# Refining a minibinder against an RCK C-terminal domain-containing protein

The target was an RCK C-terminal domain-containing protein from Micromonospora.

Target sequence: MHVEKRTLPGIGVCQRFRTASGQQAGLIAHPDGRRDLVIYHPKDPDTALYTLTLGRTEAQVLSGLLEAVVTVEHLVGLDRQVPGLSVVRIAVALGTPGDGRAWRDIDLGGQALSLLAVVRNGETITAPGDDFVIVAGDDVVVAGSEAGISAVAQAVG

Starting binder: SEAREVAEELFEIFGGDPDAGEAVLEELKKLFPNVRGELSPEEAEQFADMLDEYRKLIEEERQ

Predicted starting complex, target first:
């Protein structure tokens, strides 16, 4: 995601970006500590569609809420064909039990799942095997049941 | 078919590369017997169909 930064004289600093879903958004940081989170019109990007104004404390709380969300991204519509199975991408968080562990040593509670790949430094390492050591900053791409995916998410997220 | 469409999605997230696809296919084949008891007979057949379509995609790309 590319973030475009601009200083708005007399107003503050605006950081603008496009989400993966295609929405254009911006964060305006004012000198008094207010933050405006702005969603722009898709056909008129100089016009705010919605504005959420946050005080300094509210911005700190929102930042913590966003960081605390376990990131599980469904990569393939396998669950449309086989509702009991999913292929997901899960971010490995710093300081979790899985950080610095070989895949085989992560306690999955006996749940069946497969490690399809690890994404590290923008590189996809396909089927690295169960002796591969994962670290914070990695994403694991796994296939399995909901119970298996939940076990991985608890161990690394 | 739905099986073919899902197989195509899976193939594309690994770059449409037949070597990567083969490695992924082998991992999914190992997974199948271990999750089979959690799947209905219809879901098990659907998974097998998707794997067969995925194998076909790999073979097509190698040609």
């Amino acid at each position: 995601m590319h973030v475009e930064k601009r200083t708005l004289p007399g107003i503050g600093v605006c950081q603008r970006f496009r989400t993966a879903s295609g929405q254009q958004a911006g964060l305006i940081a004012h000198p008094d500590g207010r933050r405006d989170l702005v969603i722009y019109h898709p056909k008129d990007p100089d016009t705010a569609l919605y504005t959420l104004t946050l005080g300094r404390t509210e911005a700190q709380v929102l930042s913590g809420l966003l960081e605390a969300v376990v990131t599980v991204e469904h990569l393939v519509g396998l669950d449309r064909q086989v509702p009991g199975l999913s292929v997901v991408r899960i971010a490995v968080a710093l300081g979790t039990p899985g950080d610095g562990r070989a895949w085989r040593d992560i306690d999955l509670g006996g749940q069946a799942l497969s490690l399809l790949a690890v994404v590290r430094n923008g590189e996809t390492i396909t089927a690295p095997g169960d002796d591969f050591v994962i670290v914070a900053g990695d994403d694991v791409v796994v296939a399995g049941s909901e119970a298996g995916i939940s076990a991985v998410a608890q161990a690394v997220g | 078919s739905e099986a073919r469409e899902v197989a195509e999605e899976l193939f594309e997230i690994f770059g449409g590369d037949p070597d990567a696809g083969e490695a992924v296919l082998e991992e999914l084949k190992k997974l199948f017997p271990n999750v089979r008891g959690e799947l209905s007979p219809e879901e098990a057949e659907q998974f097998a169909d998707m794997l067969d379509e995925y194998r076909k995609l790999i073979e097509e790309e190698r040609q």

Nothing here was measured experimentally; all structures and effects on binding were computed predictions.

## Design 1: A3R, A23L, E43F

In the starting binder, A3 grazed target Q81, A23 grazed T126 and A127, and E43 rested on P83. Together, A3R, A23L and E43F were predicted to be strongly deleterious, so the starting binder remained the template. L23 reached T126 and F43 stayed on P83, but R3 found no steady partner. Binder E2 and E9 lost their salt bridges to target R80, and Q46 left Q81, which may have outweighed the added hydrophobic contact.

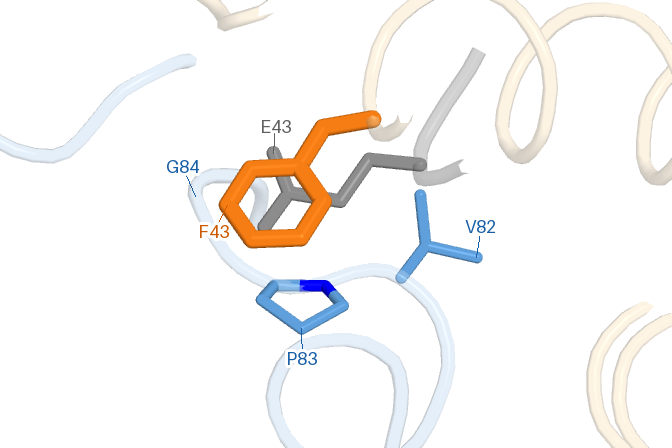
E43F beside target V82, P83 and G84, with the old side chain gray, the new one orange and target residues blue. Dashes in these pictures mark polar contacts in a single prediction; only those that persist from model to model count as bonds in the text.

## Design 2: V6L, F14I

V6L and F14I altered the first helix, where V6 lay against target G77 and L78, and F14 against L116 and A117. Computed binding went down. L6 extended to Q81, but I14 touched only T126, and binder E2 lost its salt bridge to R80. The shorter, branched isoleucine may have been unable to cover the L116 patch, though V6L could have contributed too.

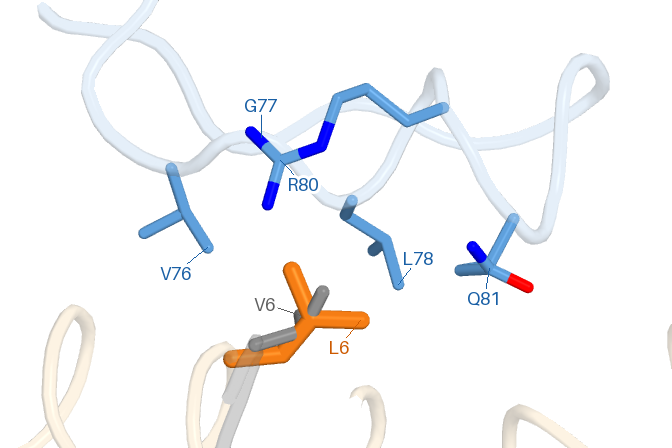
V6L near target G77, L78 and Q81.

## Design 3: E27R

E27, on the binder's second helix, made a backbone hydrogen bond with target S114. E27R was expected to enhance affinity, and this design became the template. R27 lay against A127 and hydrogen-bonded to the backbone of L115, A127 and P128. Arginine's long reach and donor groups probably suited the backbone carbonyls there, which a glutamate side chain could not satisfy.

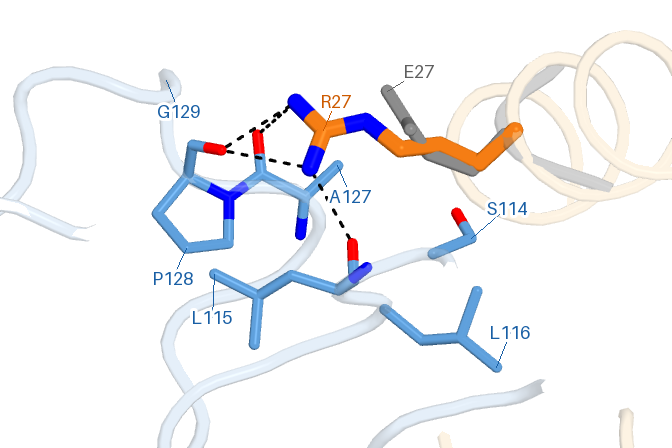
E27R among target S114, L115, A127 and P128.

## Design 4: F47R

F47R replaced a ring on the third helix that sat against target L85. The substitution was predicted to be deleterious. R47 touched V82 instead, while binder L39 lost V82 and L85, and L10 lost V76. A charged group probably fitted poorly in this hydrophobic cluster and unsettled its neighbours.

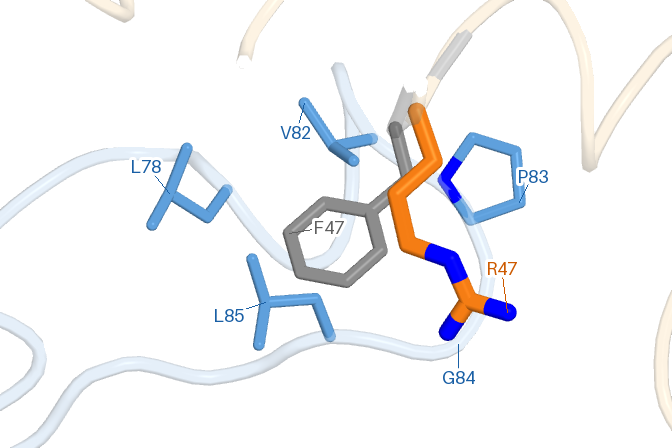
F47R near target V82 and L85.

## Design 5: I13L, N34R, E43D

I13L changed a residue lying on target L75 and V76, and N34R one that only brushed A112. E43D shortened a side chain that contacted V82 and P83 and hydrogen-bonded to the G84 backbone. Computed binding went up, and all three were carried into the template.

L13 kept the same partners, and D43 drew back to a marginal contact. R34 settled on A112 and bonded to the backbone of Q111 and L113, while binder A3 and Q46 gained backbone hydrogen bonds with Q81. Another arginine reaching target backbone was a plausible explanation, but its effect could not be separated from the others.

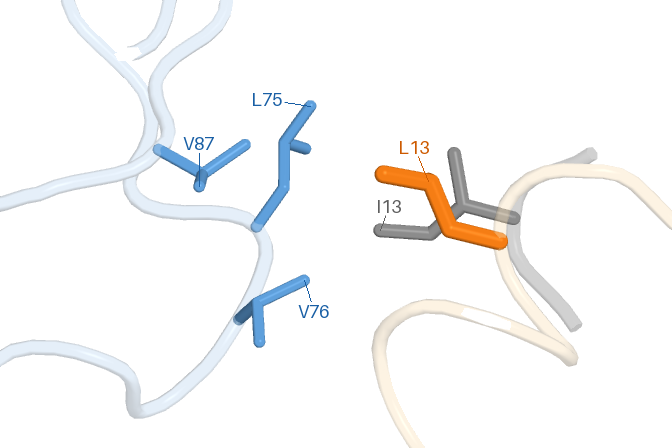
I13L beside target L75, V76 and V87.

## Design 6: L28T, R34S

Binder L28 rested on target L116, and R34 engaged Q111, A112 and L113. With L28T and R34S, computed binding fell. T28 only skimmed S114 and L116, and S34 kept A112 without the hydrogen bonds. Binder F14 and A20 also came away from T126. Both new side chains were probably too short to do the work of the old ones.

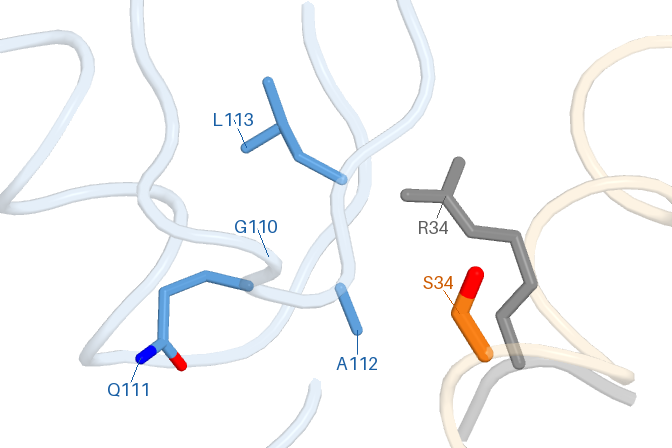
R34S near target Q111, A112 and L113.

## Design 7: E2M, E38S

E2M replaced a glutamate that formed a salt bridge with target R80, and E38S one with no steady target contact. The pair was predicted to be beneficial and joined the template. M2 lay along R80 and Q81, and binder V6 now reached Q81 too, although R34 lost its bond to Q111. S38 stayed free of the target. Methionine may have gained more by covering those side chains than an exposed salt bridge had offered, but an indirect effect of E38S remained possible.

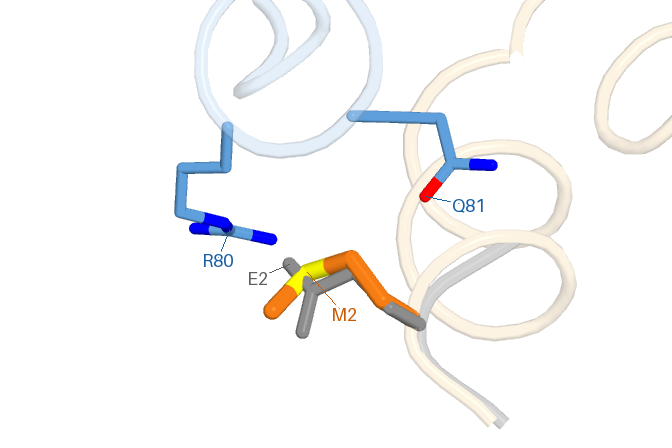
E2M beside target R80 and Q81.

## Design 8: E8L, E61A

Neither E8 nor E61 of the binder had a lasting target contact. E8L with E61A was predicted to be neutral, and the template was kept. The new residues made no steady contact either, which probably explained why removing the charges mattered so little.

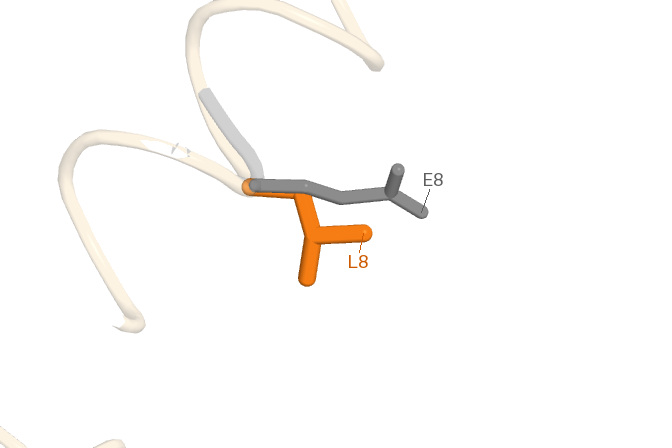
E8L, with no target residue close enough to be drawn.

## Design 9: L31E, R34W

L31 sat among target A112, L113, S114 and A143, with R34 also on A112. Substituting L31E and R34W was expected to reduce affinity. W34 stayed on A112, while E31 hydrogen-bonded to S114 but gave up the rest of the leucine's partners. In the first helix, V6 and E9 lost G77. One hydrogen bond was probably poor compensation for putting a charge in a largely nonpolar site, though tryptophan may have shared the cost.

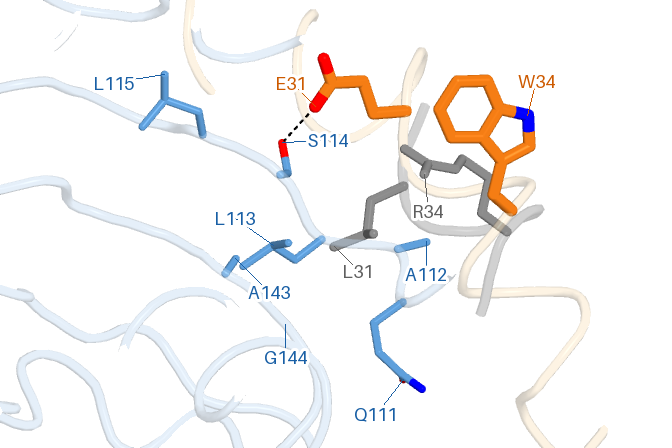
L31E and R34W near target A112, L113, S114 and A143.

## Design 10: A20H, M50L

Binder A20 touched target T126, and M50 lay just within reach of L78 and Q81. A20H and M50L left computed binding about the same, and neither was retained. Both new residues kept their predecessors' contacts, suggesting that these positions had some latitude.

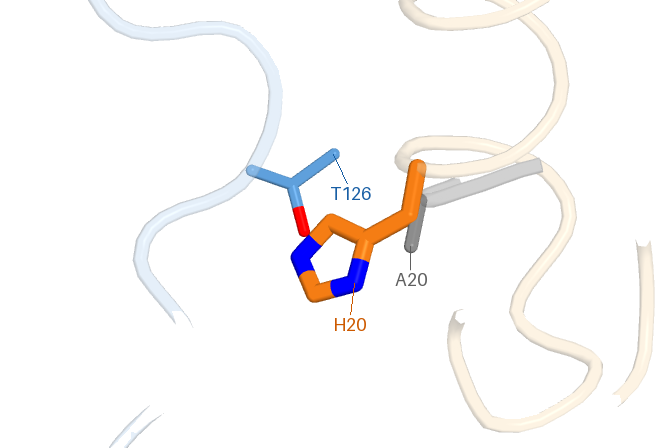
A20H beside target T126.

## Design 11: L13F, A20I, D43E

L13F, A20I and D43E enlarged residues that, respectively, contacted target L75 and V76, touched T126, and grazed V82 and P83. Computed binding dropped sharply. F13 kept L75 but traded V76 for V141, while I20 stayed on T126 and E43 met P83. The ring may have fitted poorly in the leucine's place, but these modest contact changes did not explain the size of the loss.

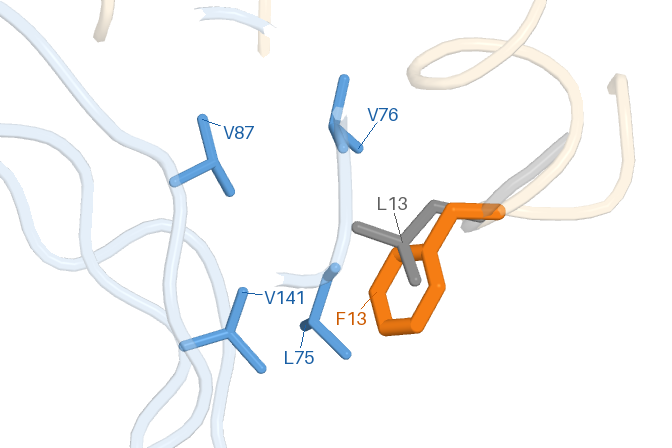
L13F among target L75, V76 and V141.

## Design 12: M2Q, V6T, R27L

M2Q and V6T made the first helix more polar where it covered target G77, L78, R80 and Q81. R27L replaced the arginine bonded to L115, A127 and P128. The combination was expected to reduce affinity. Q2 kept only Q81, and T6 gained a hydrogen bond to Q81 but lost G77. L27 touched L116 and A127, yet its side chain could donate no hydrogen bonds. Given design 3, losing the arginine probably accounted for part of the decline.

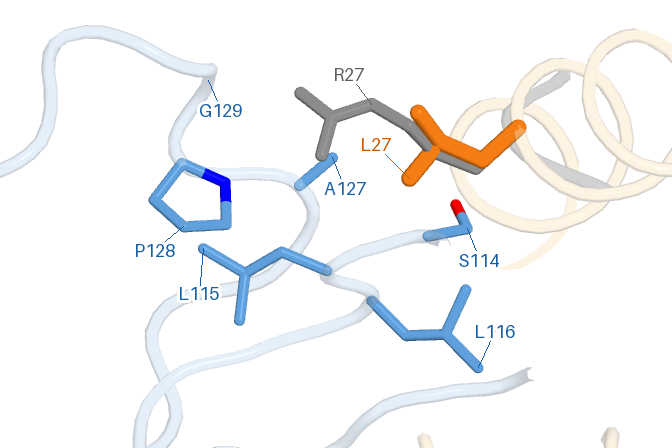
R27L near target L115, L116, A127 and P128.

## Design 13: F47Y

In the current template, F47 lay against target V82 and L85. F47Y was predicted to be neutral, so phenylalanine stayed. Y47 kept both partners; the ring apparently did the work, and the hydroxyl was tolerated without adding anything.

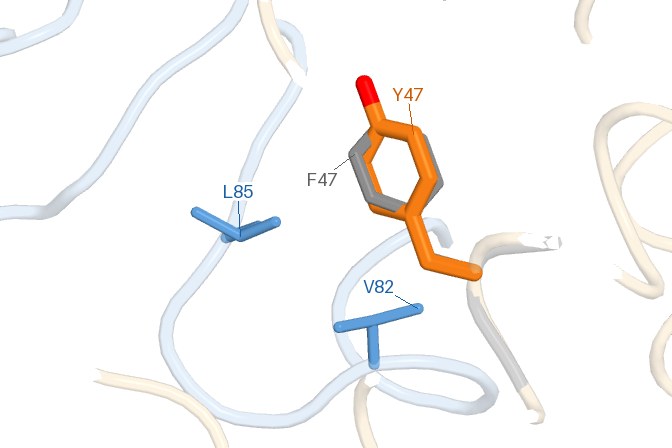
F47Y beside target V82 and L85.

## Design 14: L13I, F14T, L28I

Binder L13 contacted target L75 and V76, F14 spanned L116, A117 and T126, and L28 met L116. L13I, F14T and L28I together lowered computed binding. I28 held on to L116, but I13 lost L75 and T14 barely reached T126. As in design 2, removing the ring at position 14 stripped cover from L116 and A117, a likely contributor to the loss.

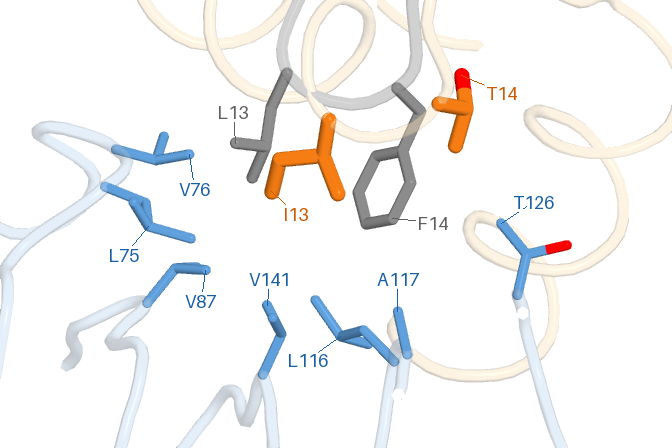
L13I and F14T near target L75, V76, L116, A117 and T126.

## Design 15: L13M, R34Y

L13M changed the residue on target L75 and V76, and R34Y the one on A112. This design was expected to reduce affinity greatly. M13 kept both partners and added V87, whereas Y34 almost lost touch with A112. Neither change made the large drop easy to explain, and the extra contact with V87 was evidently no guarantee of a better design.

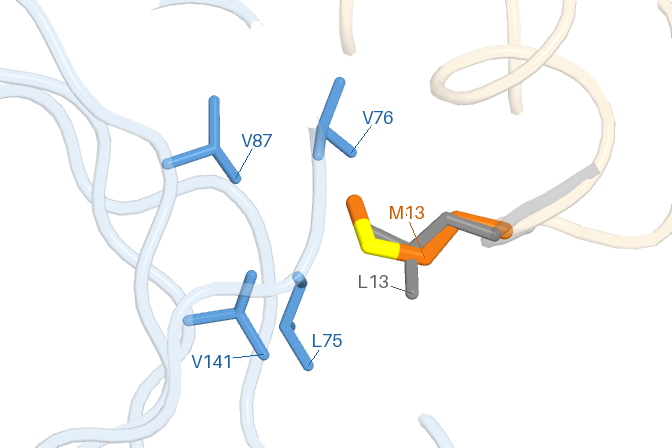
L13M among target L75, V76 and V87.

## Design 16: F47V

F47V put a small, branched side chain in place of the ring on target V82 and L85. Computed binding went down. V47 still touched both, but binder M2 lost R80, V6 lost G77, and A3 lost its hydrogen bond with Q81. Considering the arginine and tyrosine variants too, this site seemed to need aromatic bulk, perhaps partly to hold the first helix in position.

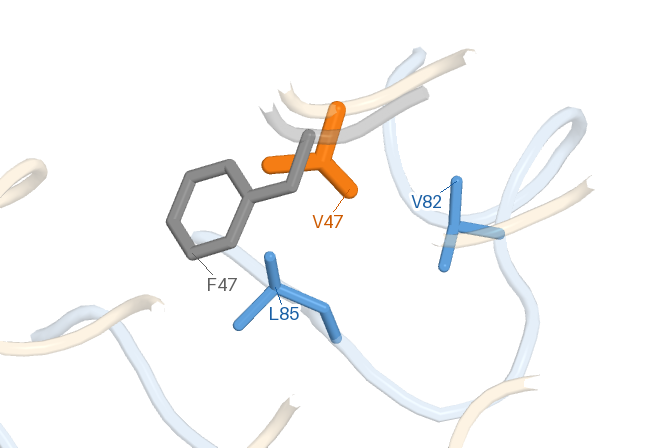
F47V beside target V82 and L85.

## What the predictions favored

The best was design 7, carrying E2M, I13L, E27R, N34R, E38S and E43D. Its predicted binding was far better than that of the starting binder, and its interface was modelled with confidence.

Final binder: SMAREVAEELFELFGGDPDAGEAVLERLKKLFPRVRGSLSPEDAEQFADMLDEYRKLIEEERQ

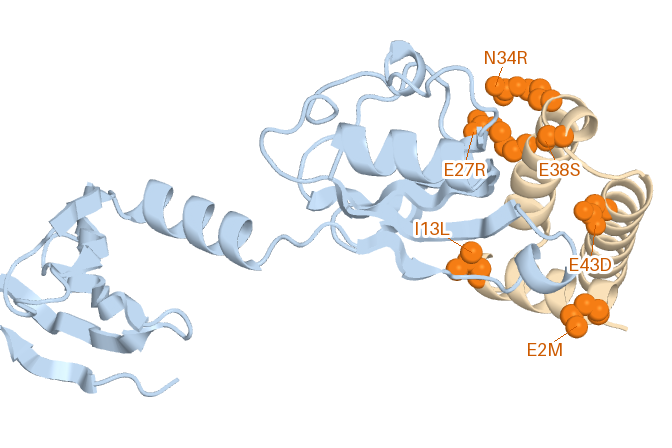
The final complex, with the target pale blue, the binder pale orange and side chains that differ from the start as orange spheres.

The predictions favored hydrophobic cover over two stretches of the target. Binder V6, L10 and L13 covered L75 to L78, with V35, L39 and F47 on nearby V82 and L85. F14, V24 and L28 gathered on L116, and L31 filled the site between A112, S114 and A143. Polar contacts complemented these: R27 bonded to the backbone of L115, A127 and P128, and E9 engaged G77 and R80, with M2 covering R80 and Q81.

The clearest preferences, from single substitutions, were arginine over glutamate at binder position 27 and phenylalanine or tyrosine over arginine or valine at 47. Combined substitutions more tentatively favored methionine at 2, leucine at 13 and arginine at 34. They argued against shrinking F14, making 28 or 31 polar, and placing aromatic rings at 13, 34 or 43. Changes at 8 and 61, away from the interface, offered no predicted gain.